# Editing a nanobody against a plasmid stabilization protein

The target was a plasmid stabilization protein from unclassified Opitutaceae, or possibly one domain of it.

Target sequence: MPPGYDFSLSSKAIRSLLGASTRWRRMTMDAIEQLAGNPFAEADLKESSSEGRTYPVVVRENIIITYWVDHGARIVHVMLIEFVKD

Starting nanobody: QVQLQESGGGSVQAGGSLRLSCVASGSISSIDNIDWYRQAPGKQRELVAGIFSNGKTFYGDFVKGRFTISRDNAKNTVYLQMDSLKPEDTAVYYCAARVILPGGGAVRYWGHGTQVTVSS

The two are predicted to dock like this:
């Protein structure tokens, strides 16, 4: 199988990971790696930023990842990680 | 914790109007933005509109000026005014809040949804 893309994390995404439990951090990293391994998969949602741009979103259990795919650089750029609270 | 309660859904004829409300309660001072999403049967959930704590708003492309999001800070309520409704607007509408935690993490809360049905 061809190798997937690399990924990057924004400072906001890093802050979310640093604040997460070990379990949530591991699950989130697994989700990011799956996303980078299949960069052409259809996203679950779209979301706007306060700057007016629209980004694809994937949802994994209670983890929400907002990203965009740089096909030129072969990088999945993770912009925001959110955890769903009950 | 943040709780969100939607209201204002219902059935209307095409061309009609509805106003949805999302009342936030709990730890509301940490809310960064509130969005409306919608989901029709068999379709992906899609962003309709949102409003950030700084007052900036945004709208999905399909809105085309028909919907207006607004906020009443005194009531901790976000409104979605929906005008010129079309049958294609039929969906369950969900309110969602993004909250920034003291440690810098982001979390999202969802409402239970309110049904909007537009008849031709």
């Amino acid at each position: 199988m061809p190798p997937g893309y690399d990924f990057s994390l924004s400072s906001k995404a890093i802050r979310s990971l640093l604040g997460a439990s070990t379990r949530w951090r591991r699950m989130t990293m697994d989700a990011i790696e799956q996303l980078a391994g299949n960069p052409f998969a259809e996203a679950d949602l779209k979301e706007s930023s306060s700057e007016g741009r629209t980004y694809p979103v994937v949802v994994r259990e209670n983890i929400i990842i907002t990203y965009w795919v740089d096909h030129g650089a072969r990088i999945v750029h993770v912009m925001l990680i959110e955890f769903v609270k009950d | 914790q943040v709780q969100l309660q939607e209201s204002g859904g219902g059935s209307v004829q095409a061309g009609g109007s509805l106003r949805l409300s999302c009342v936030a309660s709990g730890s509301i001072s940490s809310i960064d933005n509130i969005d409306w999403y919608r989901q029709a049967p068999g379709k992906q959930r899609e962003l309709v509109a949102g409003i950030f704590s700084n007052g900036k708003t945004f709208y999905g492309d399909f809105v085309k000026g028909r919907f207006t999001i607004s906020r009443d800070n005194a009531k901790n309520t976000v409104y979605l005014q929906m005008d010129s409704l079309k049958p294609e607007d039929t969906a369950v509408y969900y309110c969602a809040a993004r909250v920034i935690l003291p440690g810098g993490g982001a979390v999202r809360y969802w409402g239970h949804g309110t049904q909007v049905t537009v008849s031709s």

Residues are numbered sequentially along each chain, not by an antibody scheme. All structures and changes in binding came from computer prediction, and none was measured in the lab.

The site centered on two stretches of target strand, roughly D44 to S50 and L80 to K85, beside a helix carrying R15, S16 and G19. Each stretch presented a glutamate, E47 and E82 respectively. The nanobody's framework and CDR2 lay against the first stretch, while CDR3 paired with the backbone of the second. Each round edited the current lead, meaning the best design up to that point.

## CDR3 along the target's strand and helix

Round 1 made the edit R108F. In the starting design, binder R108 formed salt bridges with target E47 and E82, rested against I64, and shared backbone hydrogen bonds with F83 and K85. The predicted call on R108F was worse binding. The variant could not be placed on the target with confidence. Phenylalanine cannot pair with glutamate, so the lost charge was a likely cause.

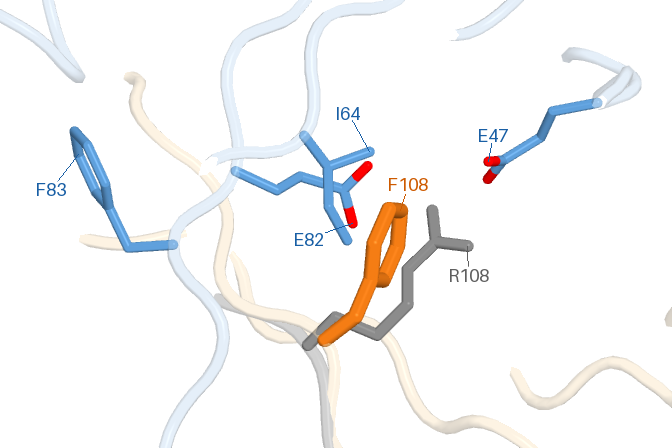
R108F laid onto the earlier design's pose, with the old side chain in gray, the new one in orange, and target E47, I64, E82 and F83 in blue. Each close-up shows one of several predicted models, with close polar atoms joined by dashes; a bond that most other predictions lack is treated as absent in the text.

Round 2 tried G105K, at a binder glycine that only grazed target S16. The variant showed poorer predicted binding than the starting design. No reliable pose emerged to explain this, although a long, charged side chain may have been hard to accommodate beside the helix.

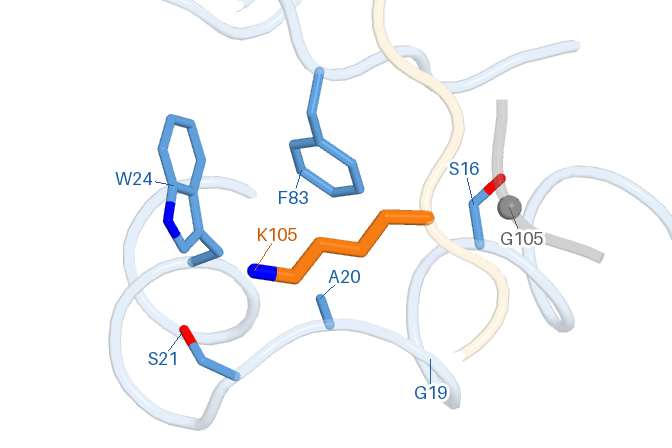
G105K with target S16, G19, A20, S21, W24 and F83.

Round 3 introduced V107Y, where the binder's valine lay against target K85. Its computed affinity was classed as improved, and the variant became the current lead. The tyrosine kept the K85 contact and also reached target F83, while binder I100 settled against target L80. The added packing plausibly helped in this particular version of the loop.

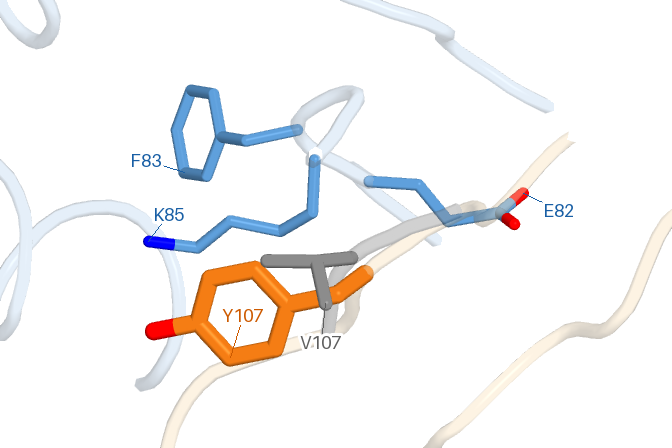
V107Y with target E82, F83 and K85.

## The serine patch and the CDR3 loop

Round 4 tested F58V, at a framework phenylalanine that leaned on S48, the first of a run of target serines. The variant's affinity was estimated to be close to that of the current lead, and the edit was not kept. The valine touched target S48 and S50, and binder L47 gained a contact with S48 as binder F52 lost its own. The ring at position 58 thus appeared dispensable.

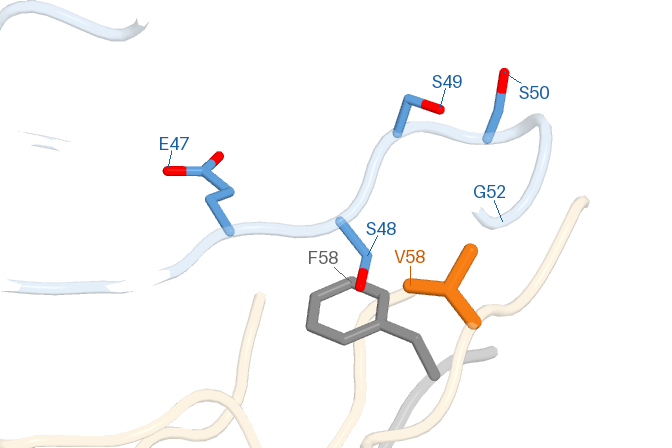
F58V with target E47, S48, S49, S50 and G52.

Round 5 made the edit Y107I, replacing the tyrosine that lay against target F83 and K85. By the prediction, Y107I probably impaired binding severely. There was no trustworthy pose to inspect. One reading is that the loop, as it then stood, depended on the tyrosine's reach to F83.

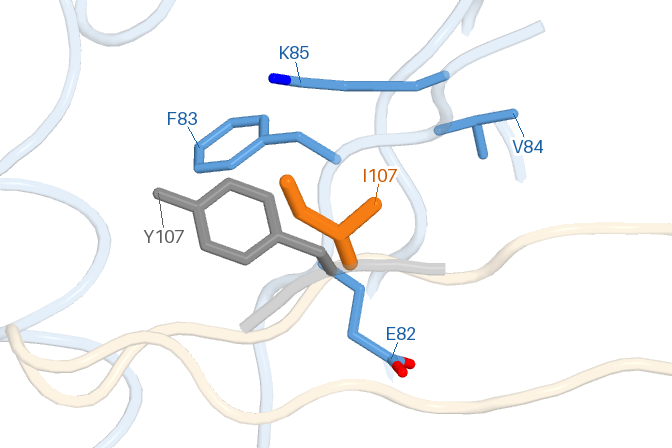
Y107I with target E82, F83, V84 and K85.

Round 6 combined P102I and G105F. Binder P102 had brushed target R15, and G105 had brushed R15 and S16. The computed call on the pair was far worse binding, and the complex could not be modelled with confidence. Removing the proline may have loosened the loop, or the phenylalanine may have crowded the helix, but this round could not separate the two.

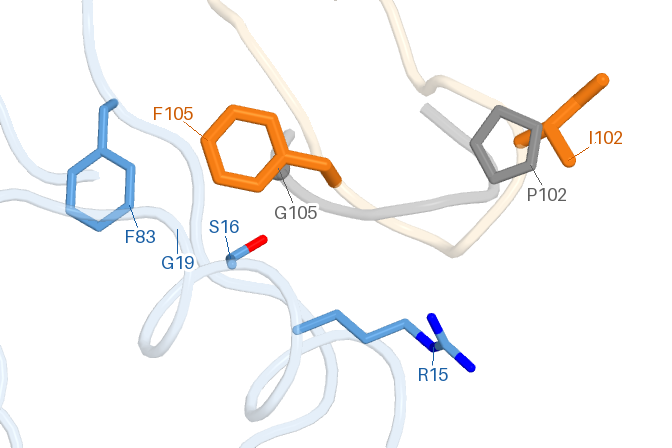
P102I and G105F with target R15, S16, G19 and F83.

Round 7 paired F52Y with R98N. Binder F52 had covered target S48, S49 and S50, while R98 had formed salt bridges with E47 and E82 and lain against L80. The variant showed much poorer predicted binding. Its position on the target was uncertain. Exchanging a long cation for a short, neutral amide was the more drastic change chemically, though either edit could have contributed.

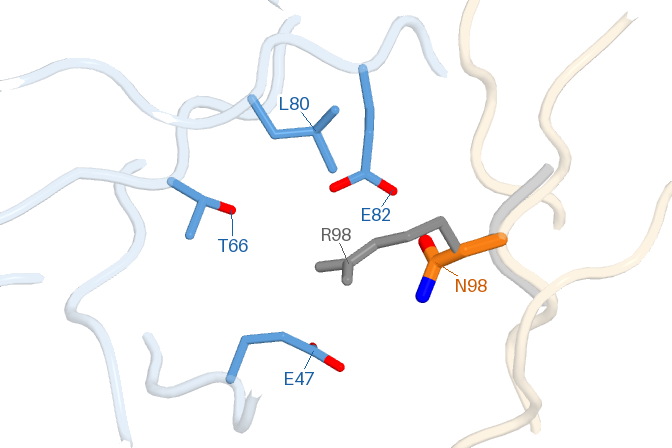
R98N laid onto the earlier design's pose, with target E47, T66, L80 and E82.

Round 8 brought together F58S and G105V. Binder F58 had rested on target S48, and G105 had made only glancing contact with R15 and S16. The predicted affinity class was improved, so both edits joined Y107 in the current lead.

S58 scarcely reached target S48, but V105 nestled against G19 and F83, spanning helix and strand. Binder G104 gained a backbone hydrogen bond with target S16 and binder L47 met S48, while binder I100 and A106 both left target L80. A compact hydrophobic side chain filling the space beside the helix is an attractive explanation, but neither edit was tested alone.

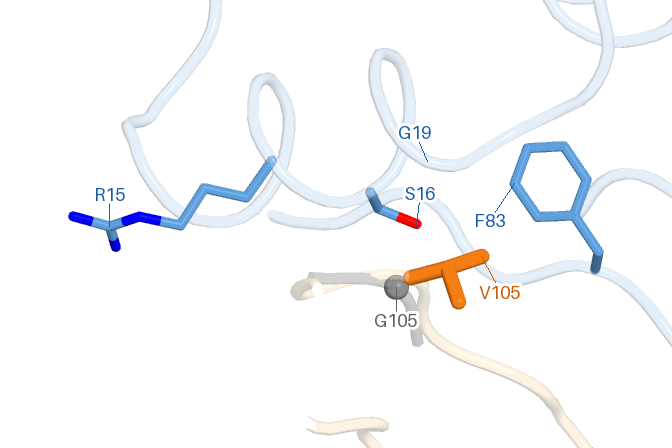
G105V with target R15, S16, G19 and F83.

## Around target L80 and E82

Round 9 tried A106Y. The binder's alanine sat against target E82, and its backbone hydrogen bonded with S16 and F83. The variant's affinity was estimated to be lower than that of the current lead. The tyrosine kept those contacts and added target K12 and L80, but the bond between binder G104 and target S16 disappeared. The ring may have gained its contacts at the price of displacing the neighboring backbone.

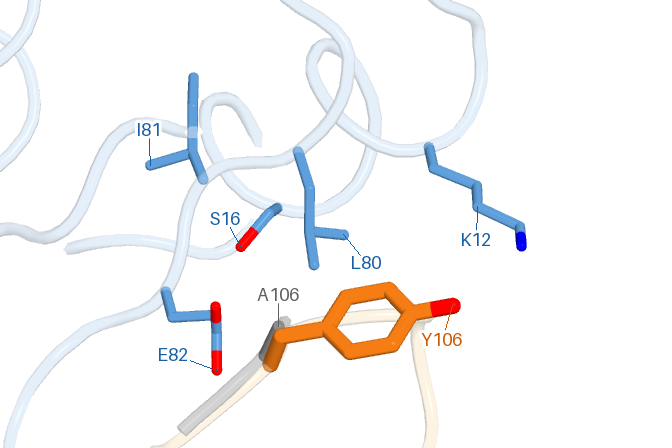
A106Y with target K12, S16, L80, I81 and E82.

Round 10 made the edit A106G, removing the methyl group that touched target E82. According to the prediction, this probably weakened binding a great deal. The backbone bonds to target S16 and F83 survived, but the packing on E82 did not, and binder L47 and D35 drew away from target E47. Glycine likely left a gap and made the loop more flexible. Together, the two rounds suggested a position suited to a small side chain.

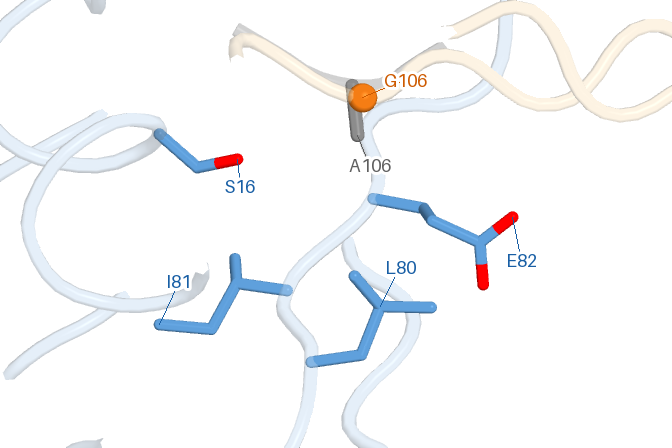
A106G with target S16, L80, I81 and E82.

Round 11 tested R98K, at the binder arginine that bridged target E47 and E82 and lay against L80. The predicted call was no real difference, and the arginine stayed. Lysine still packed against L80 and E82, although the salt bridges were absent from the model. Their exact geometry therefore seemed unnecessary, provided a long, positive side chain occupied the space.

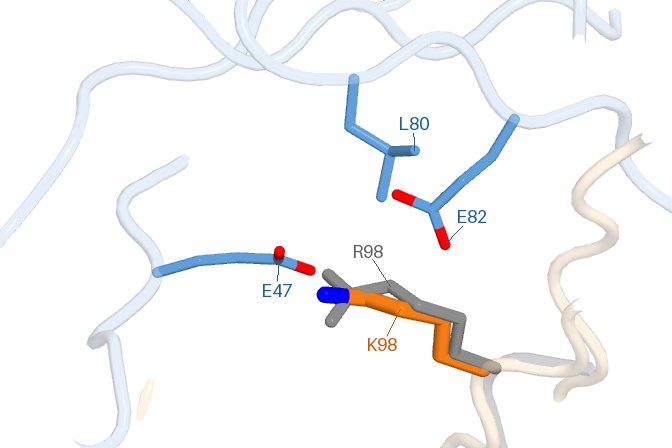
R98K with target E47, L80 and E82.

Round 12 applied R98N alone, changing the same arginine beside target E47, L80 and E82. This variant showed far poorer computed binding. It yielded no dependable pose. Asparagine lacks both the reach and the charge that arginine and lysine share, so one or both probably mattered. The edit may also have accounted for much of the loss in round 7.

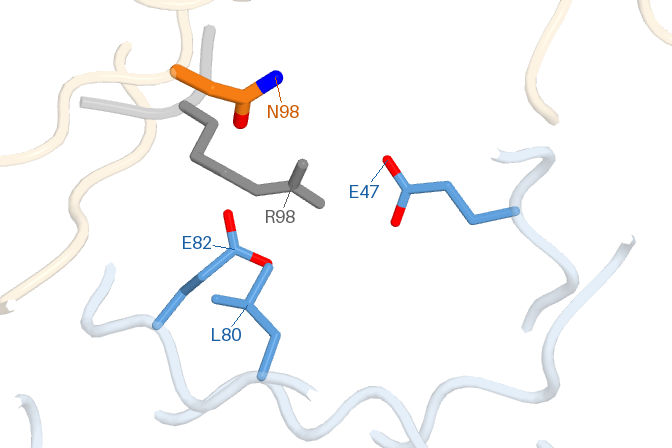
R98N with target E47, L80 and E82.

## CDR2 and the contact with target K85

Round 13 took F52Y by itself. In the current lead, binder F52 lay over target S49 and S50. The modelled affinity was classed as compromised. The tyrosine retained that packing and even added hydrogen bonds to the backbone of target S48 and S50, so the contacts did not explain the loss. In general, a hydroxyl must shed water to enter an interface, and its new bonds do not always repay that cost.

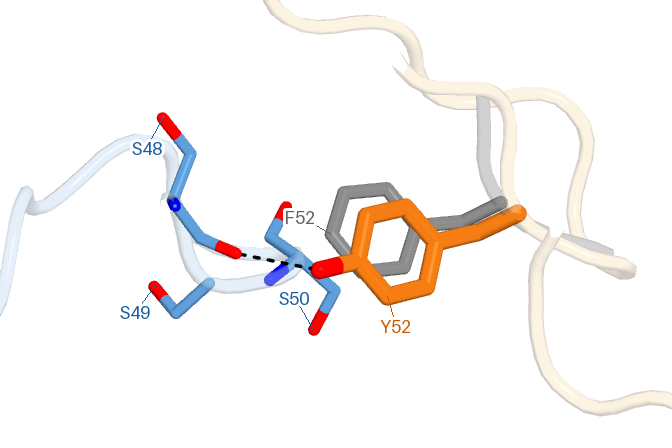
F52Y with target S48, S49 and S50.

Round 14 combined F52Q and Y107F. Binder F52 had touched target S49 and S50, and Y107 had touched F83 and K85. The variant's affinity was estimated to fall below that of the current lead. The glutamine made only faint contact with S50, whereas F107 kept the tyrosine's partners. That pointed toward lost packing at position 52, without ruling out a role for the missing hydroxyl at 107.

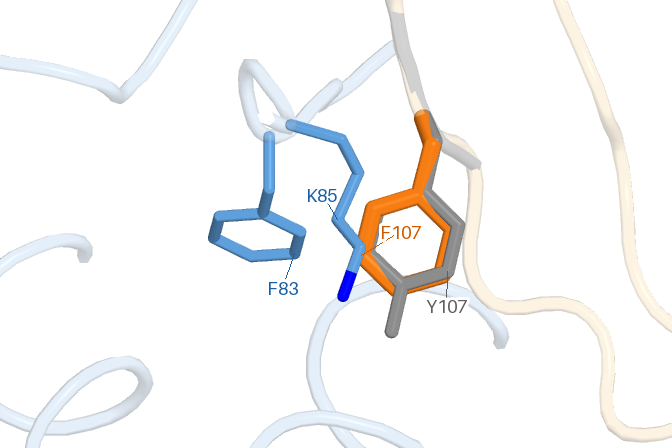
Y107F with target F83 and K85.

## CDR3 from target S16 to K85

Round 15 paired G104L with R108G. Binder G104 had shared a backbone hydrogen bond with target S16, and R108 had engaged E47, E82, I64 and the backbone of F83 and K85. The prediction was that these edits probably impaired binding greatly. No convincing pose was found. Losing the arginine was a plausible cause, in line with round 1, but leucine could also have disturbed a backbone shape that needed glycine.

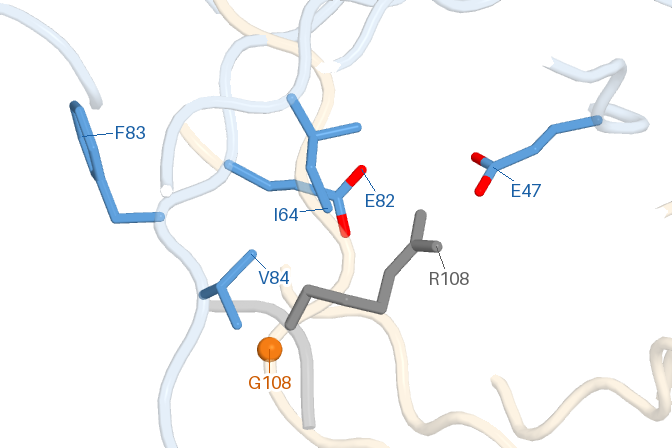
R108G laid onto the earlier design's pose, with target E47, I64, E82, F83 and V84.

Round 16 made the edits G104D and Y107P, at the glycine bonded to target S16 and the tyrosine resting on F83 and K85. The computed call was far worse binding. The variant could not be positioned reliably. Proline fits poorly in paired strands, and aspartate added charge and bulk near the helix, so either might have been responsible.

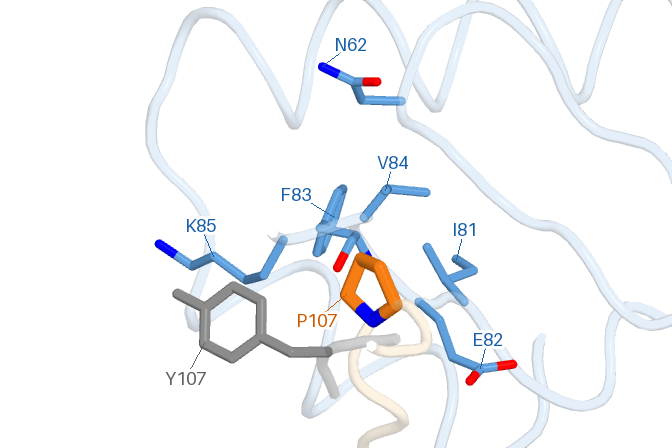
Y107P laid onto the earlier design's pose, with target N62, I81, E82, F83, V84 and K85.

Round 17 tried V105F, where the binder's valine sat against target G19 and F83. The V105F variant showed much weaker predicted binding. The ring touched target S16 and A20 as well as G19 and F83, but binder G104 lost its backbone bond to S16. As with A106Y, a large side chain appeared to push the loop out of place while collecting contacts of its own.

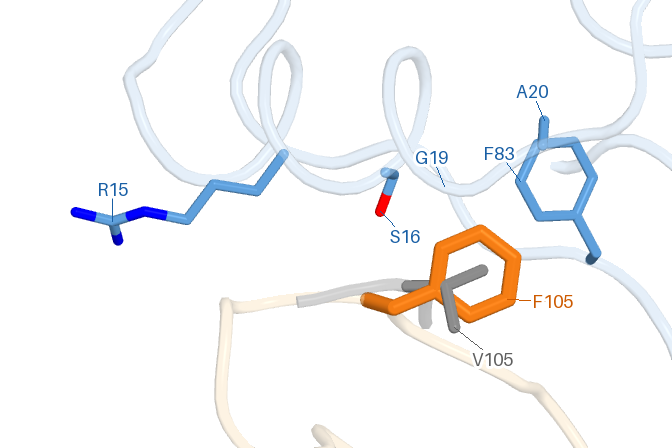
V105F with target R15, S16, G19, A20 and F83.

Round 18 repeated Y107I, now in a lead carrying S58 and V105, where the tyrosine still lay against target F83 and K85. The variant's affinity was estimated to be higher than that of the current lead, and the edit was kept. The isoleucine touched only K85. Elsewhere, binder N33 and D35 gained hydrogen bonds to target S48, and binder L47 met target K46.

The same edit had been predicted to be very damaging in round 5, and the two backgrounds differed only by F58S and G105V. Perhaps, with V105 covering target F83, the tyrosine was no longer needed there, and a smaller residue let the nanobody settle toward S48.

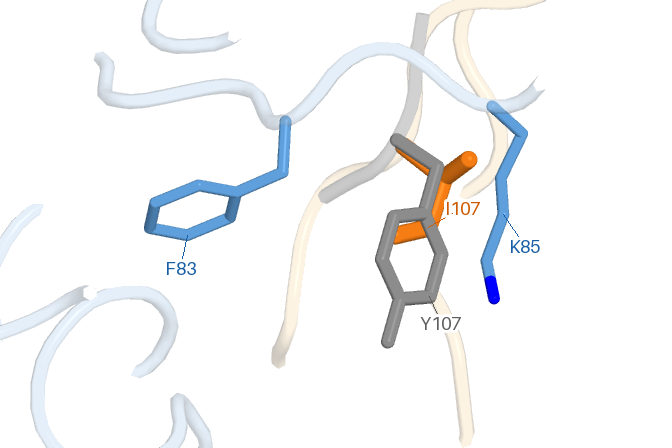
Y107I with target F83 and K85.

## The whole interface

The best design overall came from round 18. It differed from the start by F58S, G105V and V107I, had a confidently modelled interface, and was predicted to bind far better than the starting nanobody.

Final nanobody: QVQLQESGGGSVQAGGSLRLSCVASGSISSIDNIDWYRQAPGKQRELVAGIFSNGKTSYGDFVKGRFTISRDNAKNTVYLQMDSLKPEDTAVYYCAARVILPGGVAIRYWGHGTQVTVSS

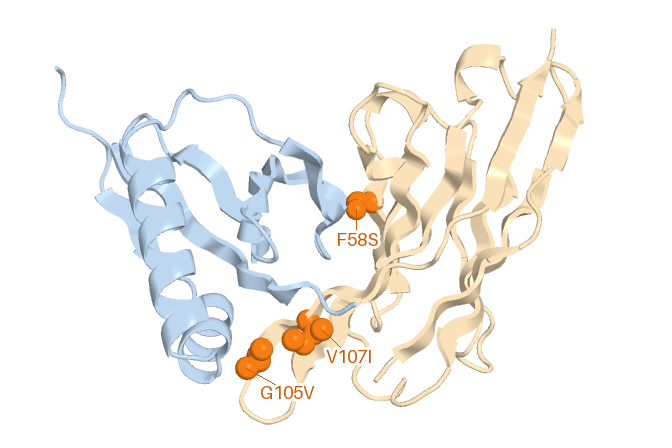
The final complex, with the target in pale blue, the binder in pale orange, and the side chains that differ from the start as orange spheres.

The predictions favored a CDR3 whose backbone paired with target F83 and K85, with long, positive side chains facing E47 and E82. That meant arginine at binder position 108 and either arginine or lysine at 98. Beside the helix, they favored a compact run of glycine at 104, valine at 105 and alanine at 106, which preserved the backbone's hydrogen bonds to target S16. Position 107 depended on its surroundings: tyrosine was preferred alongside F58 and G105, and isoleucine alongside S58 and V105. Over the target's serines, phenylalanine was the best residue tried at binder position 52, while a small one sufficed at 58.

The changes to avoid, by these predictions, were neutral replacements for the arginines at 98 and 108, aromatic bulk at 105 or 106, lysine at 105, glycine at 106, and more polar residues at 52. Proline at 107 and replacements at 102 or 104 were also suspect, though they were tried only in pairs. Extra contacts alone did not ensure better predicted binding, and side chains that fitted without disturbing the CDR3 backbone tended to fare best.